# Interface mutations in a minibinder designed against YhcF

A leucine set on a β-strand, amid an arginine-rich surface, is the most distinctive residue of the site examined here. It belongs to the target, YhcF, a GntR-family DNA-binding transcriptional regulator from Actinomycetes.

Target sequence, possibly a single domain: MPRTVHAKGARVILNIDLNSEVPIYQQLRDQIVHAVASGELREGSSLPATRQLGADLGVNFHTVNKAYDLLRREGLLRLNRKTGAVIQRDPASGPPHPAFYPEWEARMGVLLAEAIAHGVEPDQIIERCRDQLGSLRGAEKGRGT

Starting binder, 73 residues in three helices: SEEEIEEEFEFLLNYYDIIEYMLRNARSEAERREYRDFLEELLAHIREHLAKKGPNPKFEELERKAEELLAAN

Co-folded model of the target and the binder:
């Protein structure tokens, strides 16, 4: 069920599937990452209080904390003394931390191997990647100039 | 005002909840020290409020919980 979350004049729609085998904290982390990439959340955007978000989503607030901790470890969230949990960076924040690429490329390599093993042609892989990046166009358009 | 005090408390509680989780799940001494530093800053904020605005049972309970968390970590 989609839920709207307010973050400093922006609305972020979270679509948590309680029946999925994907853990809820992973779903939440993935959707916040998507919101940052698409421009719905920007550097300095405040995330909701974890108890309030847990109540809004119908999940235990420790699950929300786990998602926030994953985001912090990945360099996308920090604690701010005045505002709480805030987005650490967005696409306009400059180059990624150097350690980002090795871990990201390892995960990407697994996904590419899976596609190849199922017989997906390389040109189709590239085209599907273009489609996925296109769905994030709002963030690119807002920051590309 | 009473609304501002409630908002301040809710902010501090959220901050405490996050720190507690991260301390319980810290994977290195560097992470533990970082969240201990945040916890000390949180305590300073709570104490400043109590000093300026006077006794408040919610702030006092949070102060005690934060002190216990700091002592345990």
């Amino acid at each position: 069920m989609p839920r709207t979350v307010h973050a400093k004049g922006a609305r972020v729609i979270l679509n948590i599937d309680l029946n999925s085998e994907v853990p809820i904290y992973q779903q939440l982390r993935d959707q916040i990452v998507h919101a940052v990439a698409s421009g719905e959340l920007r550097e300095g955007s405040s995330l909701p209080a974890t108890r309030q978000l847990g109540a809004d989503l119908g999940v235990n607030f420790h699950t929300v904390n786990k998602a926030y901790d994953l985001l912090r470890r990945e360099g996308l969230l920090r604690l701010n003394r005045k505002t709480g949990a805030v987005i650490q960076r967005d696409p306009a924040s400059g180059p990624p931390h150097p350690a980002f690429y090795p871990e990201w490329e390892a995960r990407m390599g697994v996904l590419l191997a899976e596609a190849i093993a199922h017989g997906v042609e390389p040109d189709q892989i590239i085209e599907r990647c273009r489609d996925q990046l296109g769905s994030l166009r709002g963030a690119e358009k807002g920051r590309g100039t | 005002s009473e609304e501002e005090i409630e908002e301040e408390f809710e902010f501090l509680l959220n901050y405490y909840d996050i720190i507690e989780y991260m301390l319980r799940n810290a994977r290195s001494e560097a992470e533990r020290r970082e969240y201990r530093d945040f916890l000390e800053e949180l305590l300073a904020h709570i104490r400043e409020h109590l000093a300026k605005k006077g006794p408040n049972p919610k702030f006092e309970e949070l102060e005690r919980k934060a002190e216990e968390l700091l002592a345990a970590n």

All structures and outcomes are computed predictions, untested by experiment. Each round mutates the template, meaning the best design so far, and only an improvement replaces it.

Initially, binder helix 1 spans the site, with Tyr15 and Ile18 against that target leucine, Leu79, and Asp17 paired with target Arg51. Helix 2 brings Phe38 to the same leucine and Glu31 to target Arg72 and Arg73.

## Helix 1 and the surface around target Leu79

In round 1, the p.Leu13Tyr + p.Ile19Thr form is predicted to perform worse against the target than the template and is set aside. Binder Leu13 only grazes target Arg51, as Ile19 does target Leu79. The variant cannot be placed reliably, and these marginal contacts do not explain the loss.

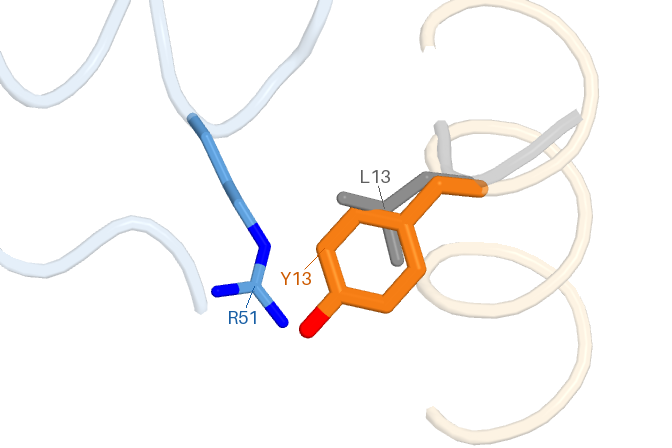
p.Leu13Tyr overlaid on the template pose near target Arg51, with the old side chain gray, the new one orange and target residues blue. Each close-up shows one of several predicted models, with close polar atoms joined by dashes; only those that persist from model to model count as bonds in the text.

Round 2 introduces p.Met22Phe, and predicted affinity improves over the template. Binder Met22 rests on target Asp69 and Arg72, whereas Phe22 also reaches Tyr68 and Leu79. The ring plausibly covers this partly nonpolar patch better than methionine does. Binder Glu34 and Glu41 also gain salt bridges to target Arg72 and Arg81, respectively. The mutation is carried forward.

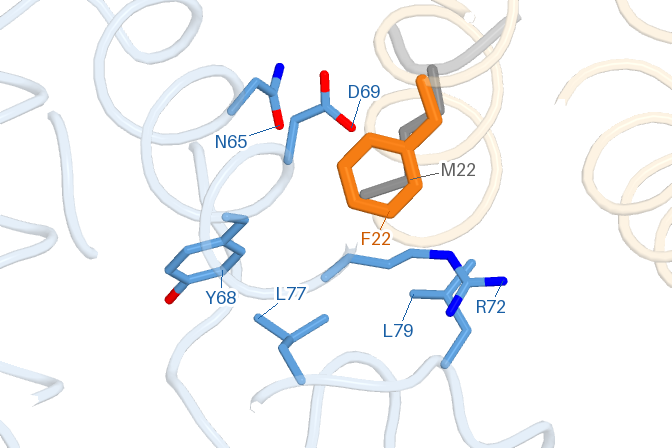
p.Met22Phe with target Tyr68, Asp69, Arg72, Leu77 and Leu79.

The round 3 binder, with p.Phe11Leu + p.Asn14Gly, should bind less avidly than the template and is dropped. Binder Phe11 lies along the target from Arg81 to Gly84, while Asn14 touches target Ala49 and hydrogen-bonds to the Thr50 backbone. No dependable pose emerges for the variant. Leucine offers less surface and glycine lacks the side-chain amide, so either could contribute.

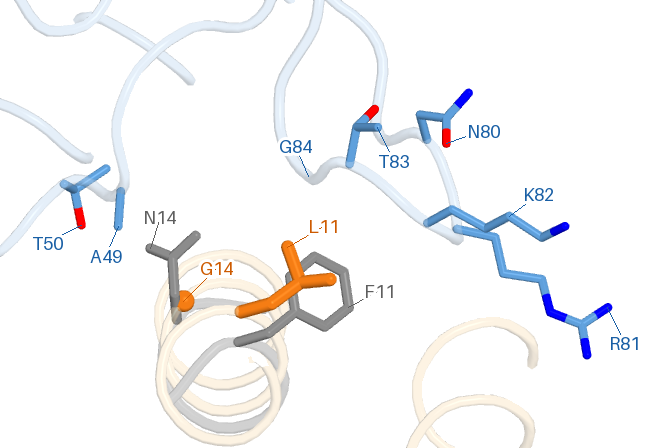
p.Phe11Leu + p.Asn14Gly with target Ala49, Thr50 and Asn80 through Gly84.

In round 4, the p.Tyr21Phe + p.Phe22Met variant is expected to bind less tightly than the template, which stands. Binder Tyr21 lies against target Asn65, Lys66 and Asp69, and the variant's contacts are uncertain. Restoring Met22 probably surrenders the packing on target Tyr68 and Leu79 gained in round 2, although the lost tyrosine hydroxyl is not tested separately.

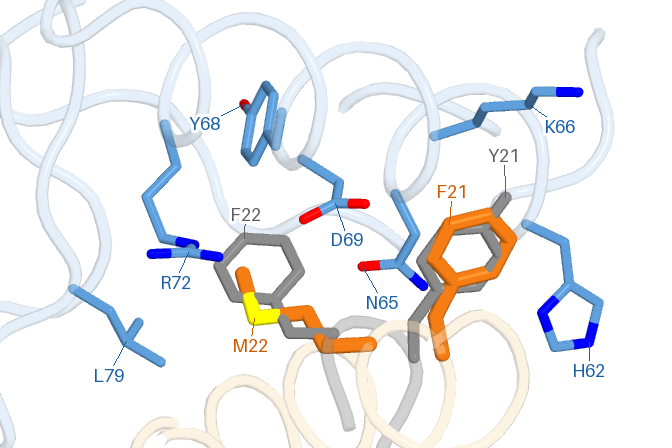
p.Tyr21Phe + p.Phe22Met with target Asn65, Lys66, Tyr68, Asp69, Arg72 and Leu79.

Against the target, the p.Tyr15Lys + p.Ile18Gly form of round 5 is predicted to perform far worse than the template and is discarded. Binder Tyr15 covers target Leu79 and Arg81, and Ile18 covers target Thr50 and Leu79. The variant finds no convincing placement. It likely suffers from stripping nonpolar cover off the leucine while bringing a positive charge toward an arginine.

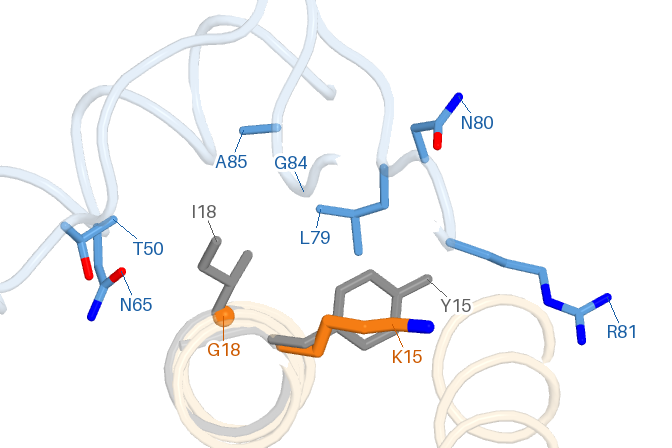
p.Tyr15Lys + p.Ile18Gly overlaid on the template pose near target Thr50, Leu79 and Arg81.

## The contacts around target Arg72, Arg73 and Arg81

Round 6 makes p.Glu31Ile + p.Glu41Phe, and computed affinity falls far below that of the template, which is kept. Binder Glu31 touches target Arg73, and Glu41 forms a salt bridge with target Arg81. The variant's binding mode is unresolved, but exchanging both carboxylates for hydrocarbon presumably spoils the charge match with this basic surface.

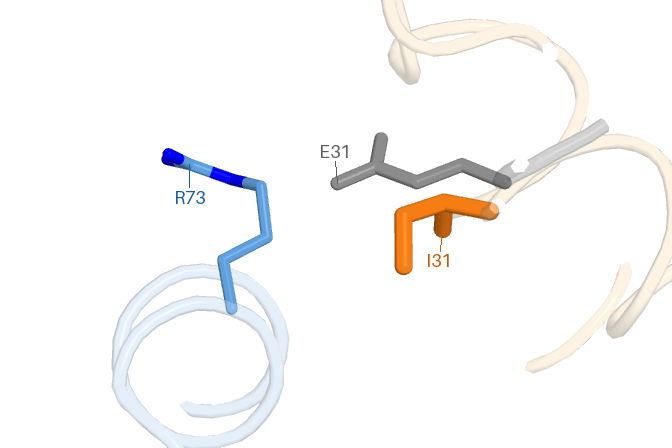
p.Glu31Ile overlaid on the template pose near target Arg73.

With p.Arg27Gln, the round 7 binder should bind about as avidly as the template and is not adopted. Arg27, in a binder loop, presses against the like-charged target Arg73, which Gln27 hardly reaches. Relief of repulsion may be offset by lost packing. Meanwhile, binder Glu31 replaces Glu34 as the partner of target Arg72.

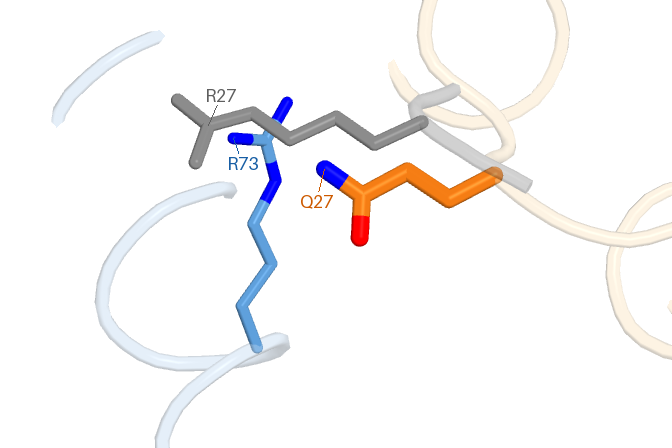
p.Arg27Gln with target Arg73.

Round 8 gives the p.Asn14Val + p.Glu34Ala variant, modelled as binding far less tightly than the template, which remains. Valine cannot reproduce the side-chain hydrogen bond from binder Asn14 to the target Thr50 backbone, nor can alanine keep the Glu34 salt bridge to target Arg72. The variant has no trustworthy pose, and the share of each mutation is unknown.

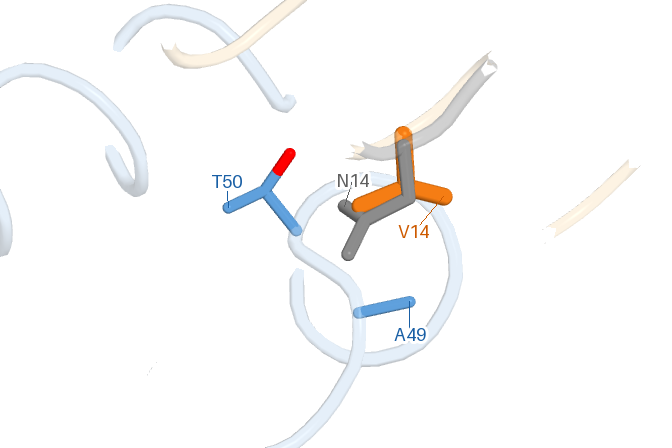
p.Asn14Val overlaid on the template pose near target Ala49 and Thr50.

In round 9, the p.Glu40Lys + p.His45Asp form is predicted to outperform the template and replaces it. Neither original residue contacts the target steadily, nor does Lys40. Binder Asp45, however, takes over from Glu41 the salt bridge to target Arg81, and Glu31 succeeds Glu34 at target Arg72. Better-placed acids may explain the gain, though neither mutation is isolated.

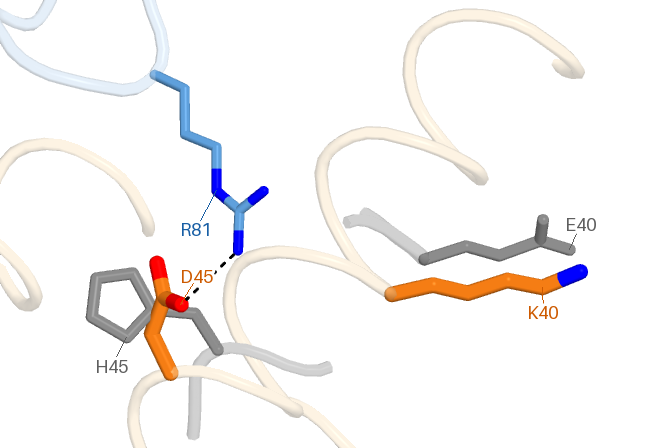
p.Glu40Lys + p.His45Asp with target Arg81.

Round 10 applies p.Tyr21Thr + p.Phe22Arg, and predicted affinity is greatly diminished versus the template, which stays. Binder Tyr21 covers target Asn65, Lys66 and Asp69, while Phe22 meets target Tyr68, Asp69, Arg72, Leu77 and Leu79. The variant cannot be positioned with confidence. Removing both rings while adding positive charge near target Arg72 is a plausible cause.

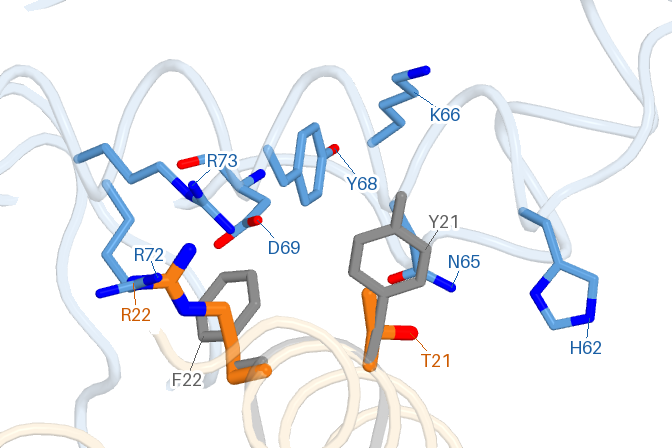
p.Tyr21Thr + p.Phe22Arg overlaid on the template pose near target Asn65, Lys66, Tyr68, Asp69 and Arg72.

The round 11 binder, carrying p.Arg27Gln + p.Tyr35Phe, should bind more avidly than the template and takes its place. Binder Gln27 now hydrogen-bonds to target Arg73, replacing a like-charge contact. Binder Phe35 still leans on target Arg72 but gives up the tyrosine's hydrogen bond to it and its contact with target Leu79. Since Gln27 alone is neutral in round 7, the gain may depend on Phe35 or on the changed background.

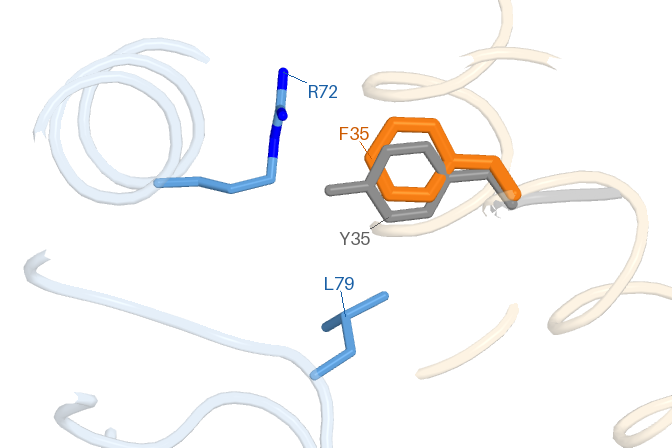
p.Tyr35Phe with target Arg72 and Leu79.

## The target's Arg81 loop and neighbouring backbone

In round 12, the p.Phe11Arg + p.Glu60Ala variant is expected to bind more tightly than the template, and both mutations are kept. Binder Phe11 lies broadly along target Arg81 to Gly84, whereas Arg11 hydrogen-bonds to the Arg81 backbone and rests against Lys82. That bond may outweigh the nearby positive charge. Binder position 60 has no persistent target contact before or after, but an indirect contribution remains possible.

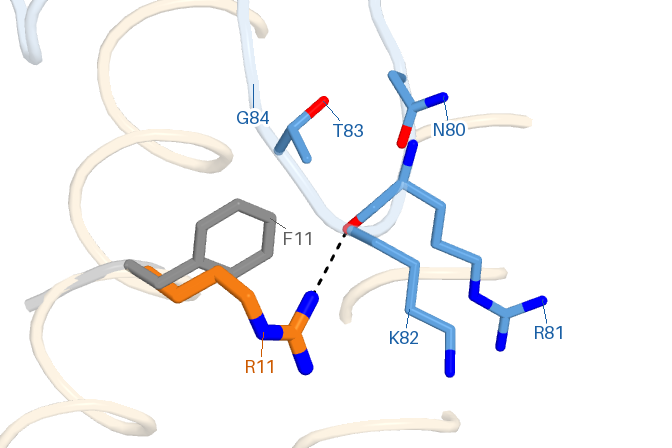
p.Phe11Arg with target Asn80 through Gly84.

Against the target, the p.Tyr15Ile + p.Ile18Tyr form of round 13 is computed to perform worse than the template and is rejected. Binder Tyr18 reaches further than isoleucine, adding target Tyr68, Gly84, Ala85 and a hydrogen bond to the Pro48 backbone. However, binder Ile15 only skims target Leu79 and Arg81, and Asn14 loses its bond to target Thr50. The new contacts apparently fail to repay those lost.

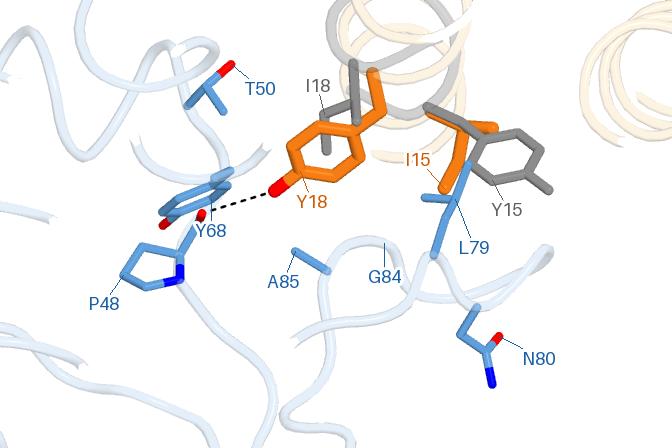
p.Tyr15Ile + p.Ile18Tyr with target Pro48, Thr50, Tyr68, Leu79, Gly84 and Ala85.

Round 14 introduces p.Asn14Phe + p.Phe35Met, and modelled affinity declines relative to the template, which is retained. Binder Phe14 spreads over target Ala49, Thr50, Tyr68, Gly84 and Ala85 but forfeits the backbone hydrogen bond. Binder residue 35 shifts from target Arg72 to Leu79, while Tyr15 loses hold of that leucine. Added bulk may displace established contacts here.

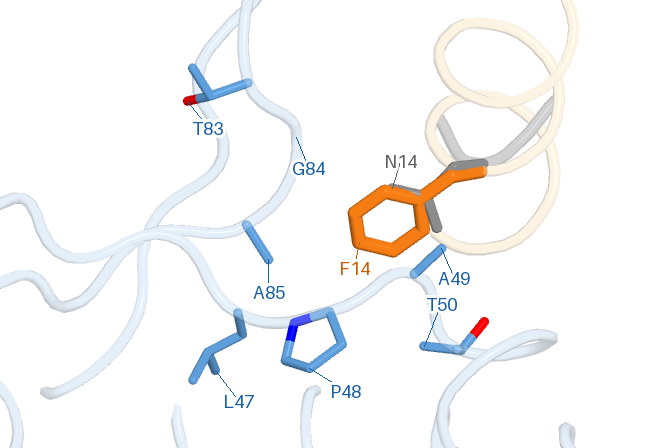
p.Asn14Phe with target Ala49, Thr50, Gly84 and Ala85.

With p.Phe38Leu + p.Asp45Tyr, the round 15 binder should bind about as avidly as the template, which is unchanged. Binder Leu38 scarcely reaches target Leu79, on which Phe38 rests, and Tyr45 abandons the salt bridge to target Arg81 without forming a steady substitute. The contacts do not explain why these losses are tolerated.

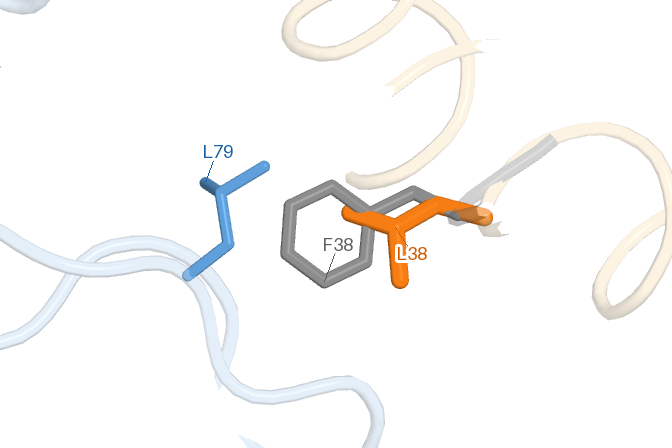
p.Phe38Leu with target Leu79.

## The central patch and its periphery

In round 16, the p.Ile19Leu + p.Asn25His variant is predicted to bind more tightly than the template and succeeds it. Binder Leu19 settles onto target Leu79, which Ile19 only brushes, and His25 preserves the backbone hydrogen bond that Asn25 makes to target Arg73. Leucine's different branching may improve the nonpolar fit, although histidine could also contribute.

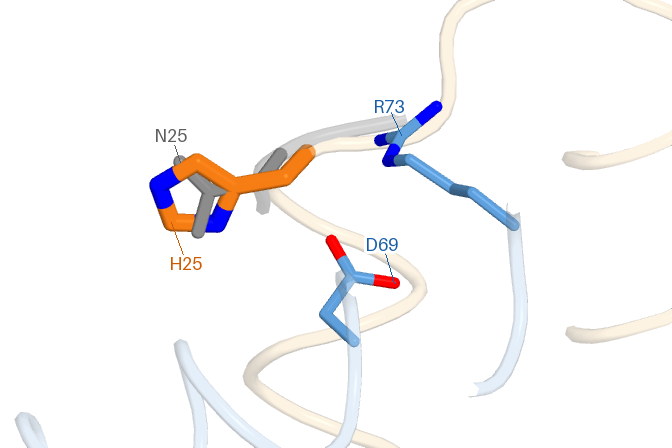
p.Asn25His with target Asp69 and Arg73.

The p.Ile18Leu + p.Tyr21Phe form of round 17 is expected to perform on a par with the template and is not taken up. Binder Leu18 keeps target Thr50, Tyr68 and Leu79 and adds Gly84. Binder Phe21 retains the tyrosine's contacts with target Asn65, Lys66 and Asp69. The hydroxyl thus seems dispensable, which points to Met22 as the likelier liability in round 4.

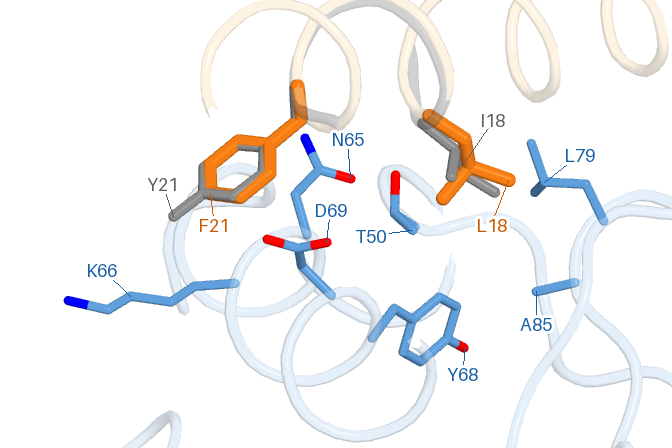
p.Ile18Leu + p.Tyr21Phe with target Thr50, Asn65, Lys66, Tyr68, Asp69 and Leu79.

Round 18 makes p.Ala66Val, and predicted affinity stays near that of the template, which is kept. Neither side chain at this position in binder helix 3 engages the target steadily. Neighbouring binder Lys65 is no longer close to target Arg51, without evident benefit.

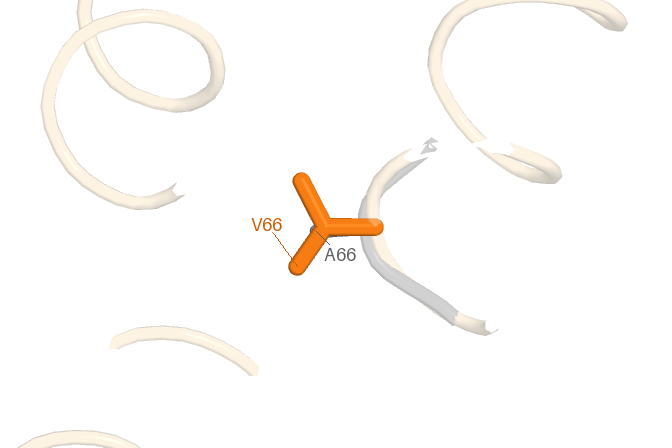
p.Ala66Val, with no target residue near enough to draw.

The round 19 binder, with p.Phe22Gly + p.Glu41Trp, should bind about as avidly as the template and does not replace it. Binder Gly22 loses the ring's broad packing and merely grazes target Asp69. Binder Trp41 lies against target Arg81, which Glu41 hardly touches, although the Asp45 salt bridge disappears. Binder Tyr15 gains hydrogen bonds to the target backbone at Asn80, Arg81 and Gly84. These gains may compensate for the missing ring.

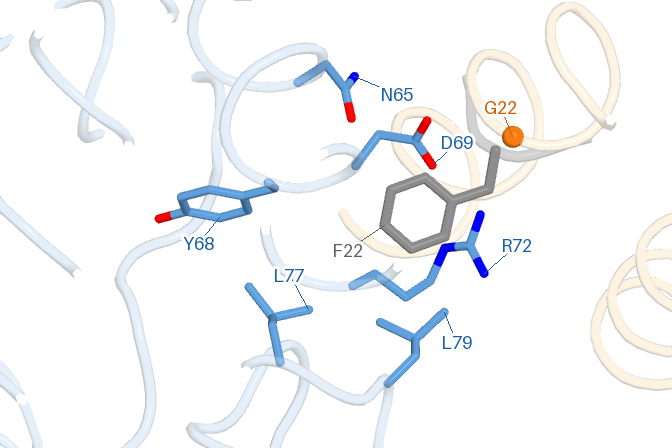
p.Phe22Gly with target Tyr68, Asp69, Arg72, Leu77 and Leu79.

## The interface as a whole

The best design is the round 16 template, p.Phe11Arg + p.Ile19Leu + p.Met22Phe + p.Asn25His + p.Arg27Gln + p.Tyr35Phe + p.Glu40Lys + p.His45Asp + p.Glu60Ala. It is predicted to bind far better than the starting design, and its interface is modelled with confidence.

Its sequence: SEEEIEEEFERLLNYYDILEYFLRHAQSEAERREFRDFLKELLADIREHLAKKGPNPKFAELERKAEELLAAN

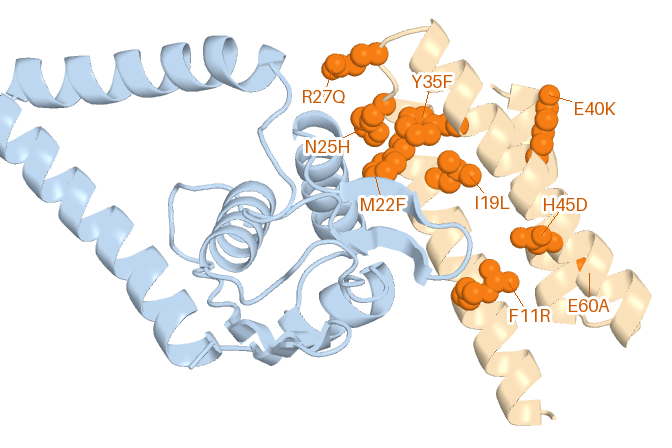
The final complex, with the target pale blue, the binder pale orange and side chains that differ from the start as orange spheres.

The predictions favor nonpolar cover over target Leu79, supplied by binder Tyr15, Ile18, Leu19, Phe22 and Phe38. Phenylalanine in place of methionine at position 22 is the only gain traced to a single mutation, although glycine there is tolerated alongside Trp41. Leucine appears acceptable at binder positions 18 and 38, and either tyrosine or phenylalanine at 21.

Around this centre, the favored binder hydrogen-bonds to the target backbone through Arg11 and Asn14. Every variant replacing Asn14 fares worse, though each carries a second mutation. Binder Asp17, Glu31 and Asp45 pair with target Arg51, Arg72 and Arg81, respectively, with the first untested and the last apparently replaceable. Neutral binder Gln27 meets target Arg73, and Phe35 lies against target Arg72.

The predictions disfavor stripping the large side chains from binder positions 15 and 18, or 21 and 22, while introducing positive charge there. They also disfavor making both Glu31 and Glu41 hydrophobic, and adding aromatic bulk at position 14 or 18 in combinations that cost the hydrogen bond to target Thr50.